# Designing a minibinder for a Segatella copri HNH domain-containing protein

The binder covers a surface made mostly of loops, bordered by part of a helix and a few strand residues, where hydrophobic side chains lie among charged ones. This surface belongs to the target, an HNH domain-containing protein from Segatella copri.

Target sequence: MGNSIKVNQKELISLWNKAKKVEGKPPAIWRKDIAGAWIRYDQYGKRTPYGWEVSYIRPLSKGGNRDFDNLQLLHWRNNKYKGEDYPVCRTCVSSDGNVNIEKIRIWQIE

The 70-residue starting binder meets it with two helices and an N-terminal loop.

Starting sequence: QFDLPDFSLDSSLLSAEDRKVIKKFKAVFQRMQEKMQREDFSFSEEERRELAKAFDAAEKVWNKYQKLLQ

Structure prediction before any mutation:
Amino acid sequence: MGNSIKVNQKELISLWNKAKKVEGKPPAIWRKDIAGAWIRYDQYGKRTPYGWEVSYIRPLSKGGNRDFDNLQLLHWRNNKYKGEDYPVCRTCVSSDGNVNIEKIRIWQIE
Amino acid sequence: QFDLPDFSLDSSLLSAEDRKVIKKFKAVFQRMQEKMQREDFSFSEEERRELAKAFDAAEKVWNKYQKLLQ
Repeated sequence: MGNSIKVNQKELISLWNKAKKVEGKPPAIWRKDIAGAWIRYDQYGKRTPYGWEVSYIRPLSKGGNRDFDNLQLLHWRNNKYKGEDYPVCRTCVSSDGNVNIEKIRIWQIE
Repeated sequence: QFDLPDFSLDSSLLSAEDRKVIKKFKAVFQRMQEKMQREDFSFSEEERRELAKAFDAAEKVWNKYQKLLQ
């Protein structure tokens, strides 16, 4: 079960601007999610190799709110794998150089 | 109005041809953003190809520009 949500255009751009930039990659096109997975802007909302979604950091079911500070971008597979986990969550896609790889990671959200 | 997320190129450093690529990219980006505001939006296969082509071309210009700045 994913933690996907919809936001307005201004919120989406602001969230993209906060996502991890990578030196040598154009920041309007490529970013990485918190697990290190490559995401590409034009693949927003699609279940494609670089597809991504907006997610709650702290799920509403666990006391999270809908404020901008509780939003993040996740590769769609990472969002699905994380589900409603908090504060320890698991993701399944990271990267090695310029390619996404299958890698289980365990994260502590602060 | 259209805000391009954190995509900065000094246009005075680009060739006329490369400026056209970036102008088209910004226009395509804006159309994508406007369409994505709709709750039931979807992109046809042709629209997806247009998006990908514009993003690929803009990335090539970006990479060339970065090499000039190193």

All structures here are predicted, and every verdict on binding is computed from their interfaces rather than measured. Each candidate makes one substitution in the current lead, the best design so far, and is compared with it.

## Polar contacts on helix 2 and packing on helix 1

Problem: Binder Glu59, in helix 2, forms a salt bridge with target Lys25, rests on Pro26 and hydrogen-bonds to Trp30. What does E59F do?

Solution: Predicted binding is far weaker, and the candidate cannot be placed reliably on the target. The likely cause is that phenylalanine supplies neither the charge nor the hydrogen-bond acceptor.

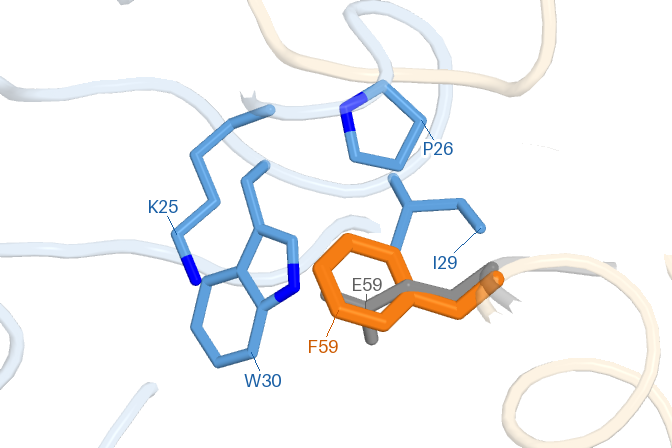
E59F laid onto the earlier design's pose, with the old side chain gray, the new one orange, and target Lys25, Pro26, Ile29 and Trp30 blue. Each close-up shows one of several predicted models, with close polar atoms joined by dashes; some don't hold up in repeat predictions, and the text doesn't count them.

Problem: Arg48 in binder helix 2 hydrogen-bonds to the backbone of target Asp42 and lies against Lys46, a like charge. How does R48V fare?

Solution: The candidate is less likely to bind, by the model. Valine only grazes target Lys46, and a small nonpolar group probably suits this polar spot poorly.

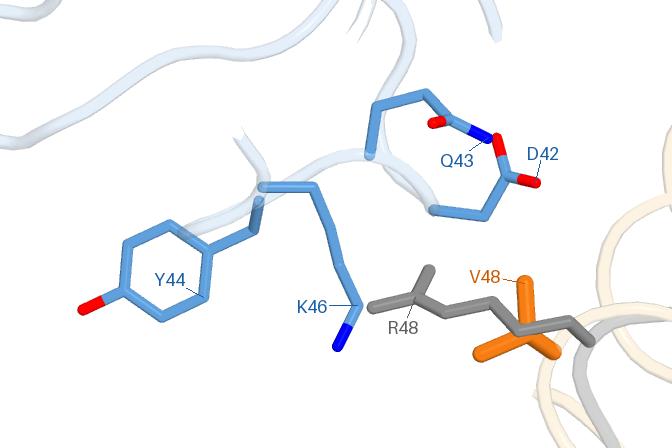
R48V beside target Asp42, Gln43, Tyr44 and Lys46.

Problem: Binder Phe29, in helix 1, leans on target Tyr41. What follows from F29M?

Solution: Predicted binding is about the same, so the current lead stays. Methionine also reaches Tyr41, suggesting that a flexible hydrophobic chain can stand in for the ring.

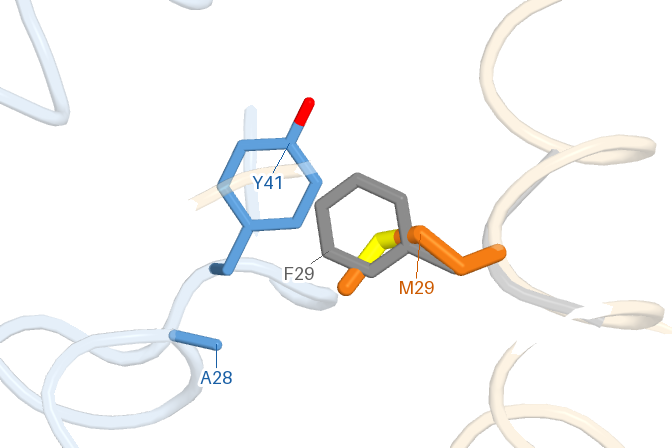
F29M with target Ala28 and Tyr41.

Problem: What if R48Q replaces the binder arginine that contacts target Lys46 and the Asp42 backbone?

Solution: Little changes in predicted binding, and arginine is kept. Glutamine still lies against Lys46, and relief from charge repulsion may offset the lost hydrogen bond.

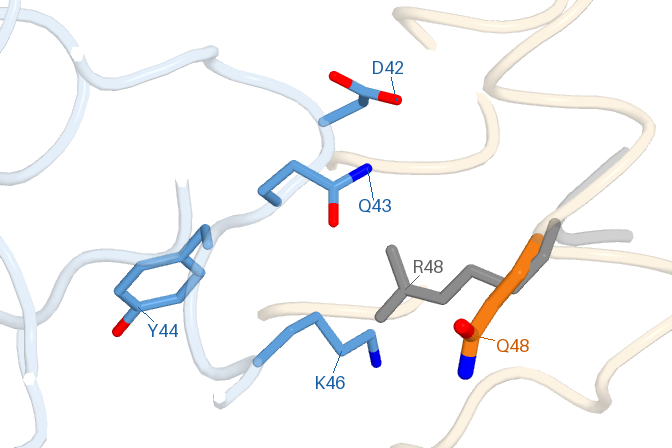
R48Q near target Asp42 and Lys46.

## Around target Tyr41 and the Pro26 loop

Problem: Phe55 in binder helix 2 nestles against target Ile29, Tyr41 and Asp42. What is the effect of F55L?

Solution: By the model, this candidate is far less likely to bind, and no dependable complex emerges. Leucine is hydrophobic too, but probably cannot fill the space as the broad, flat ring does.

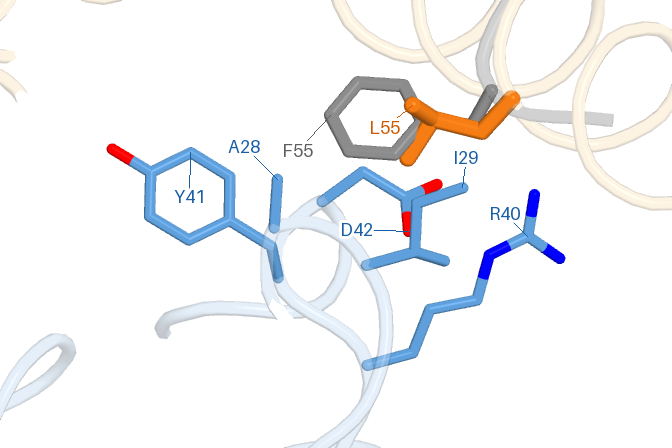
F55L among target Ile29, Tyr41 and Asp42.

Problem: E59V puts valine where the binder's glutamate meets target Lys25, Pro26 and Trp30. How does it compare?

Solution: Predicted binding is much weaker, with no trustworthy placement. A small and a large hydrophobic residue both fare badly here, which points to the glutamate's polar bonds as the missing ingredient.

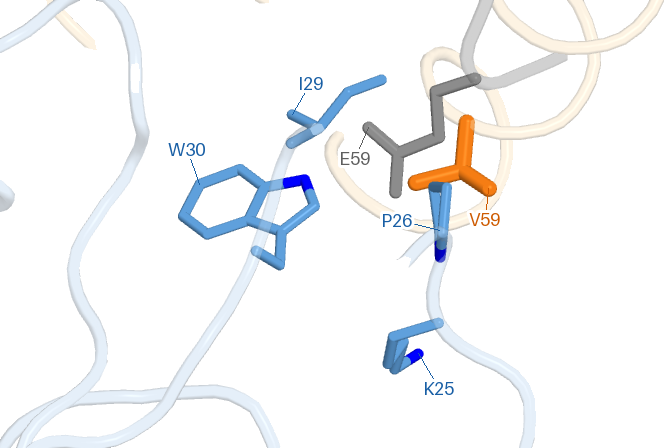
E59V with target Lys25, Pro26 and Trp30.

Problem: Binder Gln33, in helix 1, touches target Gln9, Ile13 and Tyr41, and hydrogen-bonds to that tyrosine. What happens with Q33W?

Solution: Binding becomes far less likely, by the model, and the binder's position is uncertain. Tryptophan may be too bulky for this site and unable to reproduce the hydrogen bond.

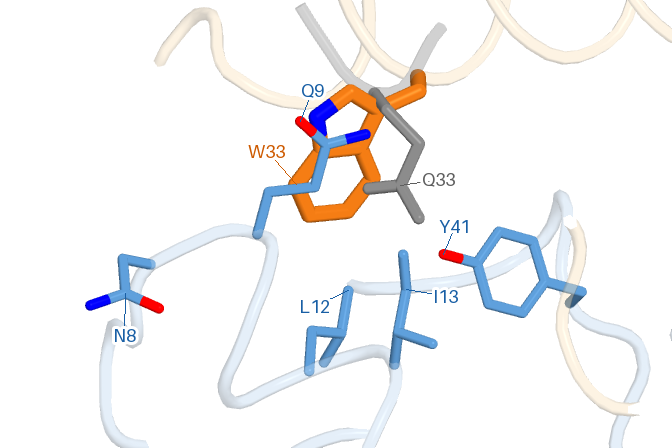
Q33W beside target Gln9, Ile13 and Tyr41.

Problem: Asp6, in the binder's N-terminal loop, forms salt bridges with target Lys21 and Arg31. What does D6M change?

Solution: Predicted binding holds level, and the substitution is not adopted. Methionine settles on target Pro27 and Ala28, while binder Pro5 leaves target Trp16. The loop seems able to trade one set of contacts for another.

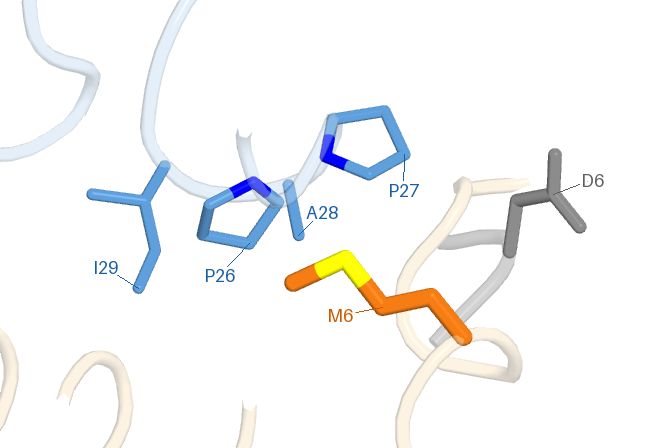
D6M near target Pro27 and Ala28, with the old binder laid onto the new pose.

## Between target Gln9 and Lys46

Problem: Gln37 in binder helix 1 touches target Gln9 and hydrogen-bonds to it. What comes of Q37A?

Solution: Predicted binding is stronger, and this candidate becomes the current lead. Alanine keeps contact with Gln9 without the hydrogen bond. Its small size and preference for helices may outweigh a bond that requires pinning down a flexible side chain.

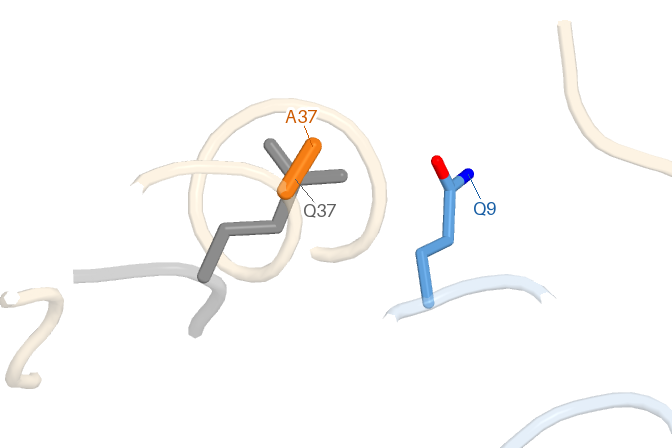
Q37A facing target Gln9.

Problem: Binder Phe41, in the loop between the helices, rests on target Tyr44. How does F41Y fare?

Solution: The model rates it less likely to bind. The new tyrosine contacts target Lys6 instead, so the added hydroxyl may draw the ring away from its aromatic partner.

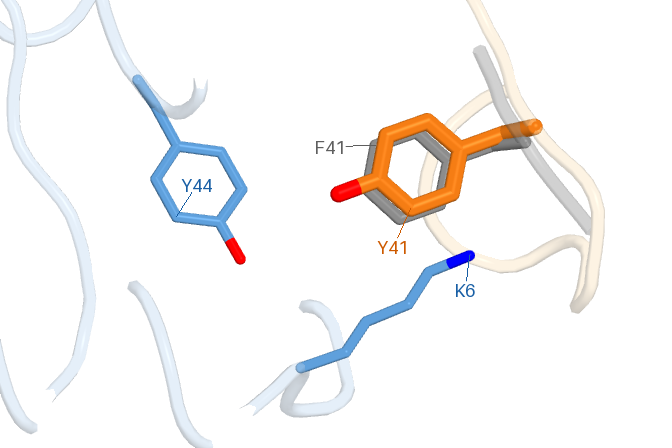
F41Y with target Lys6 and Tyr44.

Problem: Met32 in binder helix 1 lies across target Tyr41 and Asp42. What does M32N do?

Solution: Predicted binding weakens. Asparagine hardly reaches either residue, and is probably too short and polar to replace methionine's packing.

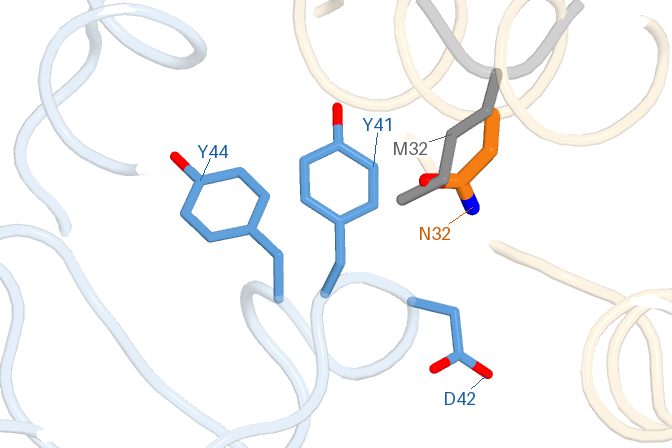
M32N near target Tyr41, Asp42 and Tyr44.

Problem: F55Y adds a hydroxyl to the binder ring that meets target Ile29, Tyr41 and Asp42. What is the result?

Solution: The candidate is much less likely to bind, by the model, which finds no convincing arrangement. The hydroxyl may be crowded or buried without a partner. Together with F55L, this suggests a site closely fitted to phenylalanine.

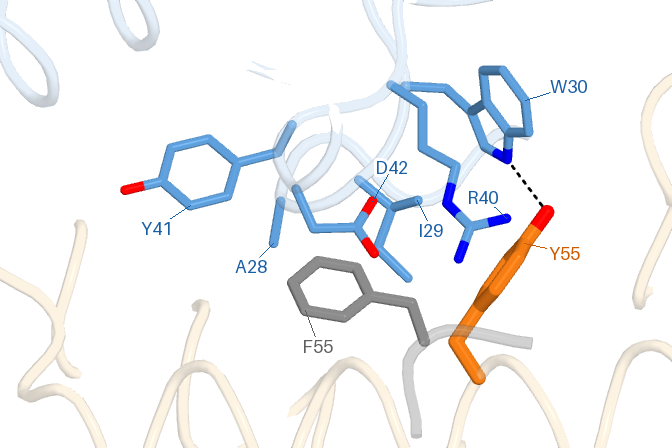
F55Y among target Ile29, Trp30, Tyr41 and Asp42.

Problem: Binder Arg48 sits against the positively charged target Lys46. What happens when R48D reverses its charge?

Solution: Predicted binding is essentially unchanged, so arginine remains. Aspartate does form a salt bridge with Lys46, but perhaps that only repays the arginine's lost packing. Positive, neutral and negative polar residues all fare alike here.

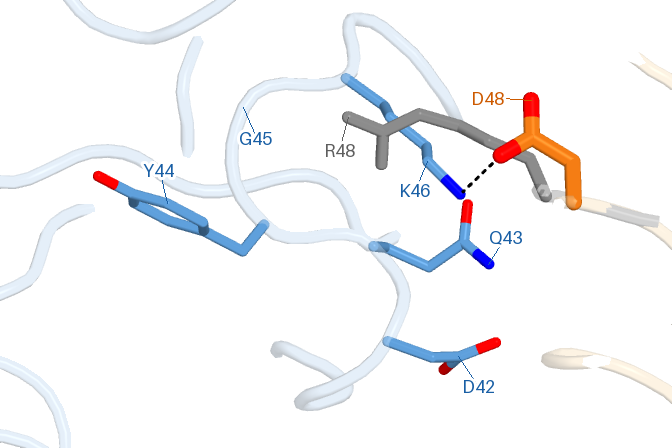
R48D beside target Asp42, Gly45 and Lys46.

## The target-facing sides of the binder helices

Problem: Trp62 in binder helix 2 covers target Lys25, Pro26 and Pro27. What follows from W62V?

Solution: Predicted binding is far weaker, and the model cannot settle on a bound position. Aromatic faces stack well on prolines, and valine presumably offers this loop too little surface.

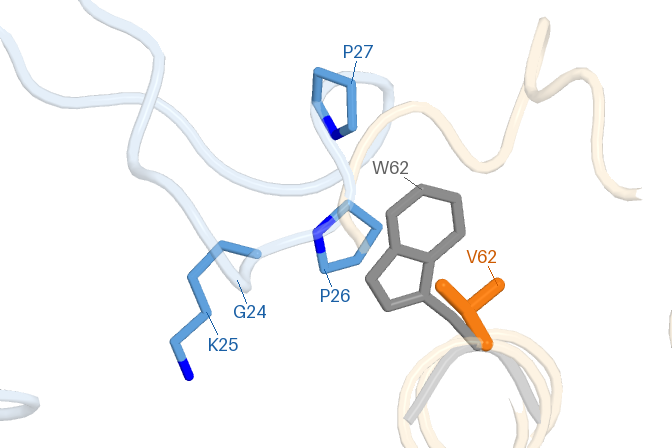
W62V laid onto the earlier design's pose, with target Gly24, Lys25, Pro26 and Pro27.

Problem: Binder Ala58, in helix 2, just brushes target Ile29. What is the effect of A58V?

Solution: By the model, binding is far less likely. Valine still only brushes Ile29, but contacts near the binder's N terminus shift. Binder Phe2 gains target Trp16, Ala28 and Tyr41, binder Pro5 loses target Trp16, and binder Asp6 loses target Pro27 and its salt bridge to Lys21. The local contacts do not explain so large a drop, though valine's branched shape may strain the helix.

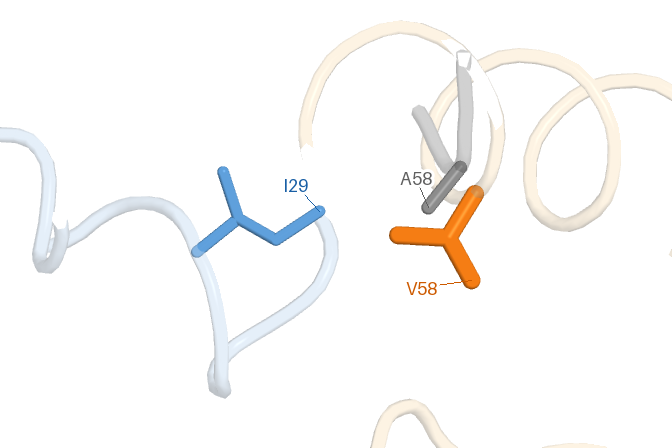
A58V next to target Ile29.

Problem: Q33T shortens the binder side chain that touches target Gln9, Ile13 and Tyr41. How does it compare?

Solution: The candidate is more likely to bind, by the model, and takes over as the current lead. Threonine keeps the Gln9 and Ile13 contacts and the hydrogen bond to Tyr41. Binder Phe29, Glu34 and Met36 gain contacts with target Ala28, Gln9 and Trp52, respectively. The shorter residue may let helix 1 sit closer, consistent with the poor result for tryptophan.

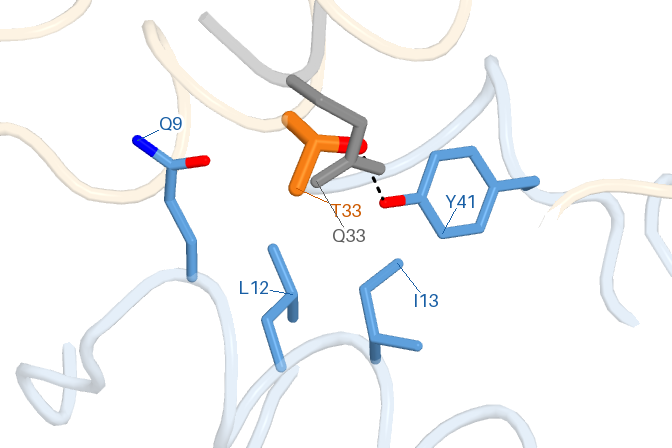
Q33T with target Gln9, Leu12, Ile13 and Tyr41.

Problem: Leu51 in binder helix 2 makes only glancing contact with target Asp42. What does L51R do?

Solution: Predicted binding is much weaker. The arginine reaches Asp42 but brings its positive charge near target Lys46. Binder Arg48 loses its hydrogen bonds to the backbone of target Asp42 and Tyr44, and binder Met36 leaves target Trp52. Repulsion and crowding plausibly cost more than the new contact gives.

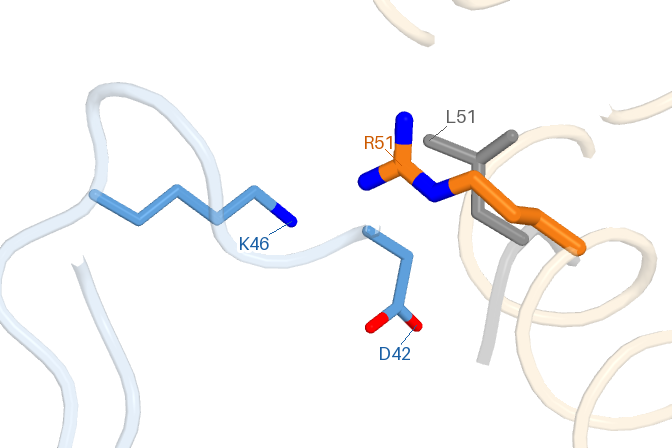
L51R near target Asp42 and Lys46.

## The whole interface

The best design carries Q33T+Q37A. Its predicted binding is far stronger than that of the starting design, and its interface is modelled with confidence.

Final sequence: QFDLPDFSLDSSLLSAEDRKVIKKFKAVFQRMTEKMAREDFSFSEEERRELAKAFDAAEKVWNKYQKLLQ

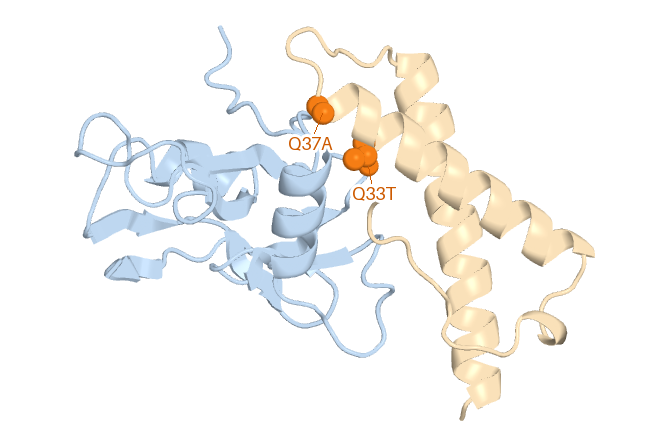
The final complex, with the target pale blue, the binder pale orange and the side chains changed by Q33T+Q37A as orange spheres.

On binder helix 2, the predictions favor phenylalanine at 55 against target Ile29, Tyr41 and Asp42, a broad tryptophan at 62 over the target's Pro26 loop, and glutamate at 59 to hydrogen-bond with target Trp30. On helix 1, they favor compact residues facing target Gln9: alanine at 37, and threonine at 33, which still bonds to target Tyr41. They also favor keeping the long, hydrophobic binder Met32 on target Tyr41 and the ring of binder Phe41 on target Tyr44.

Binder positions 6 and 29 tolerate methionine, and 48 accepts polar residues of any charge tried. The predictions argue against valine at 48 or 58, tryptophan at 33, hydrophobic residues at 59, smaller ones at 32, 55 or 62, a ring hydroxyl at 41 or 55, and arginine at 51, close to target Lys46.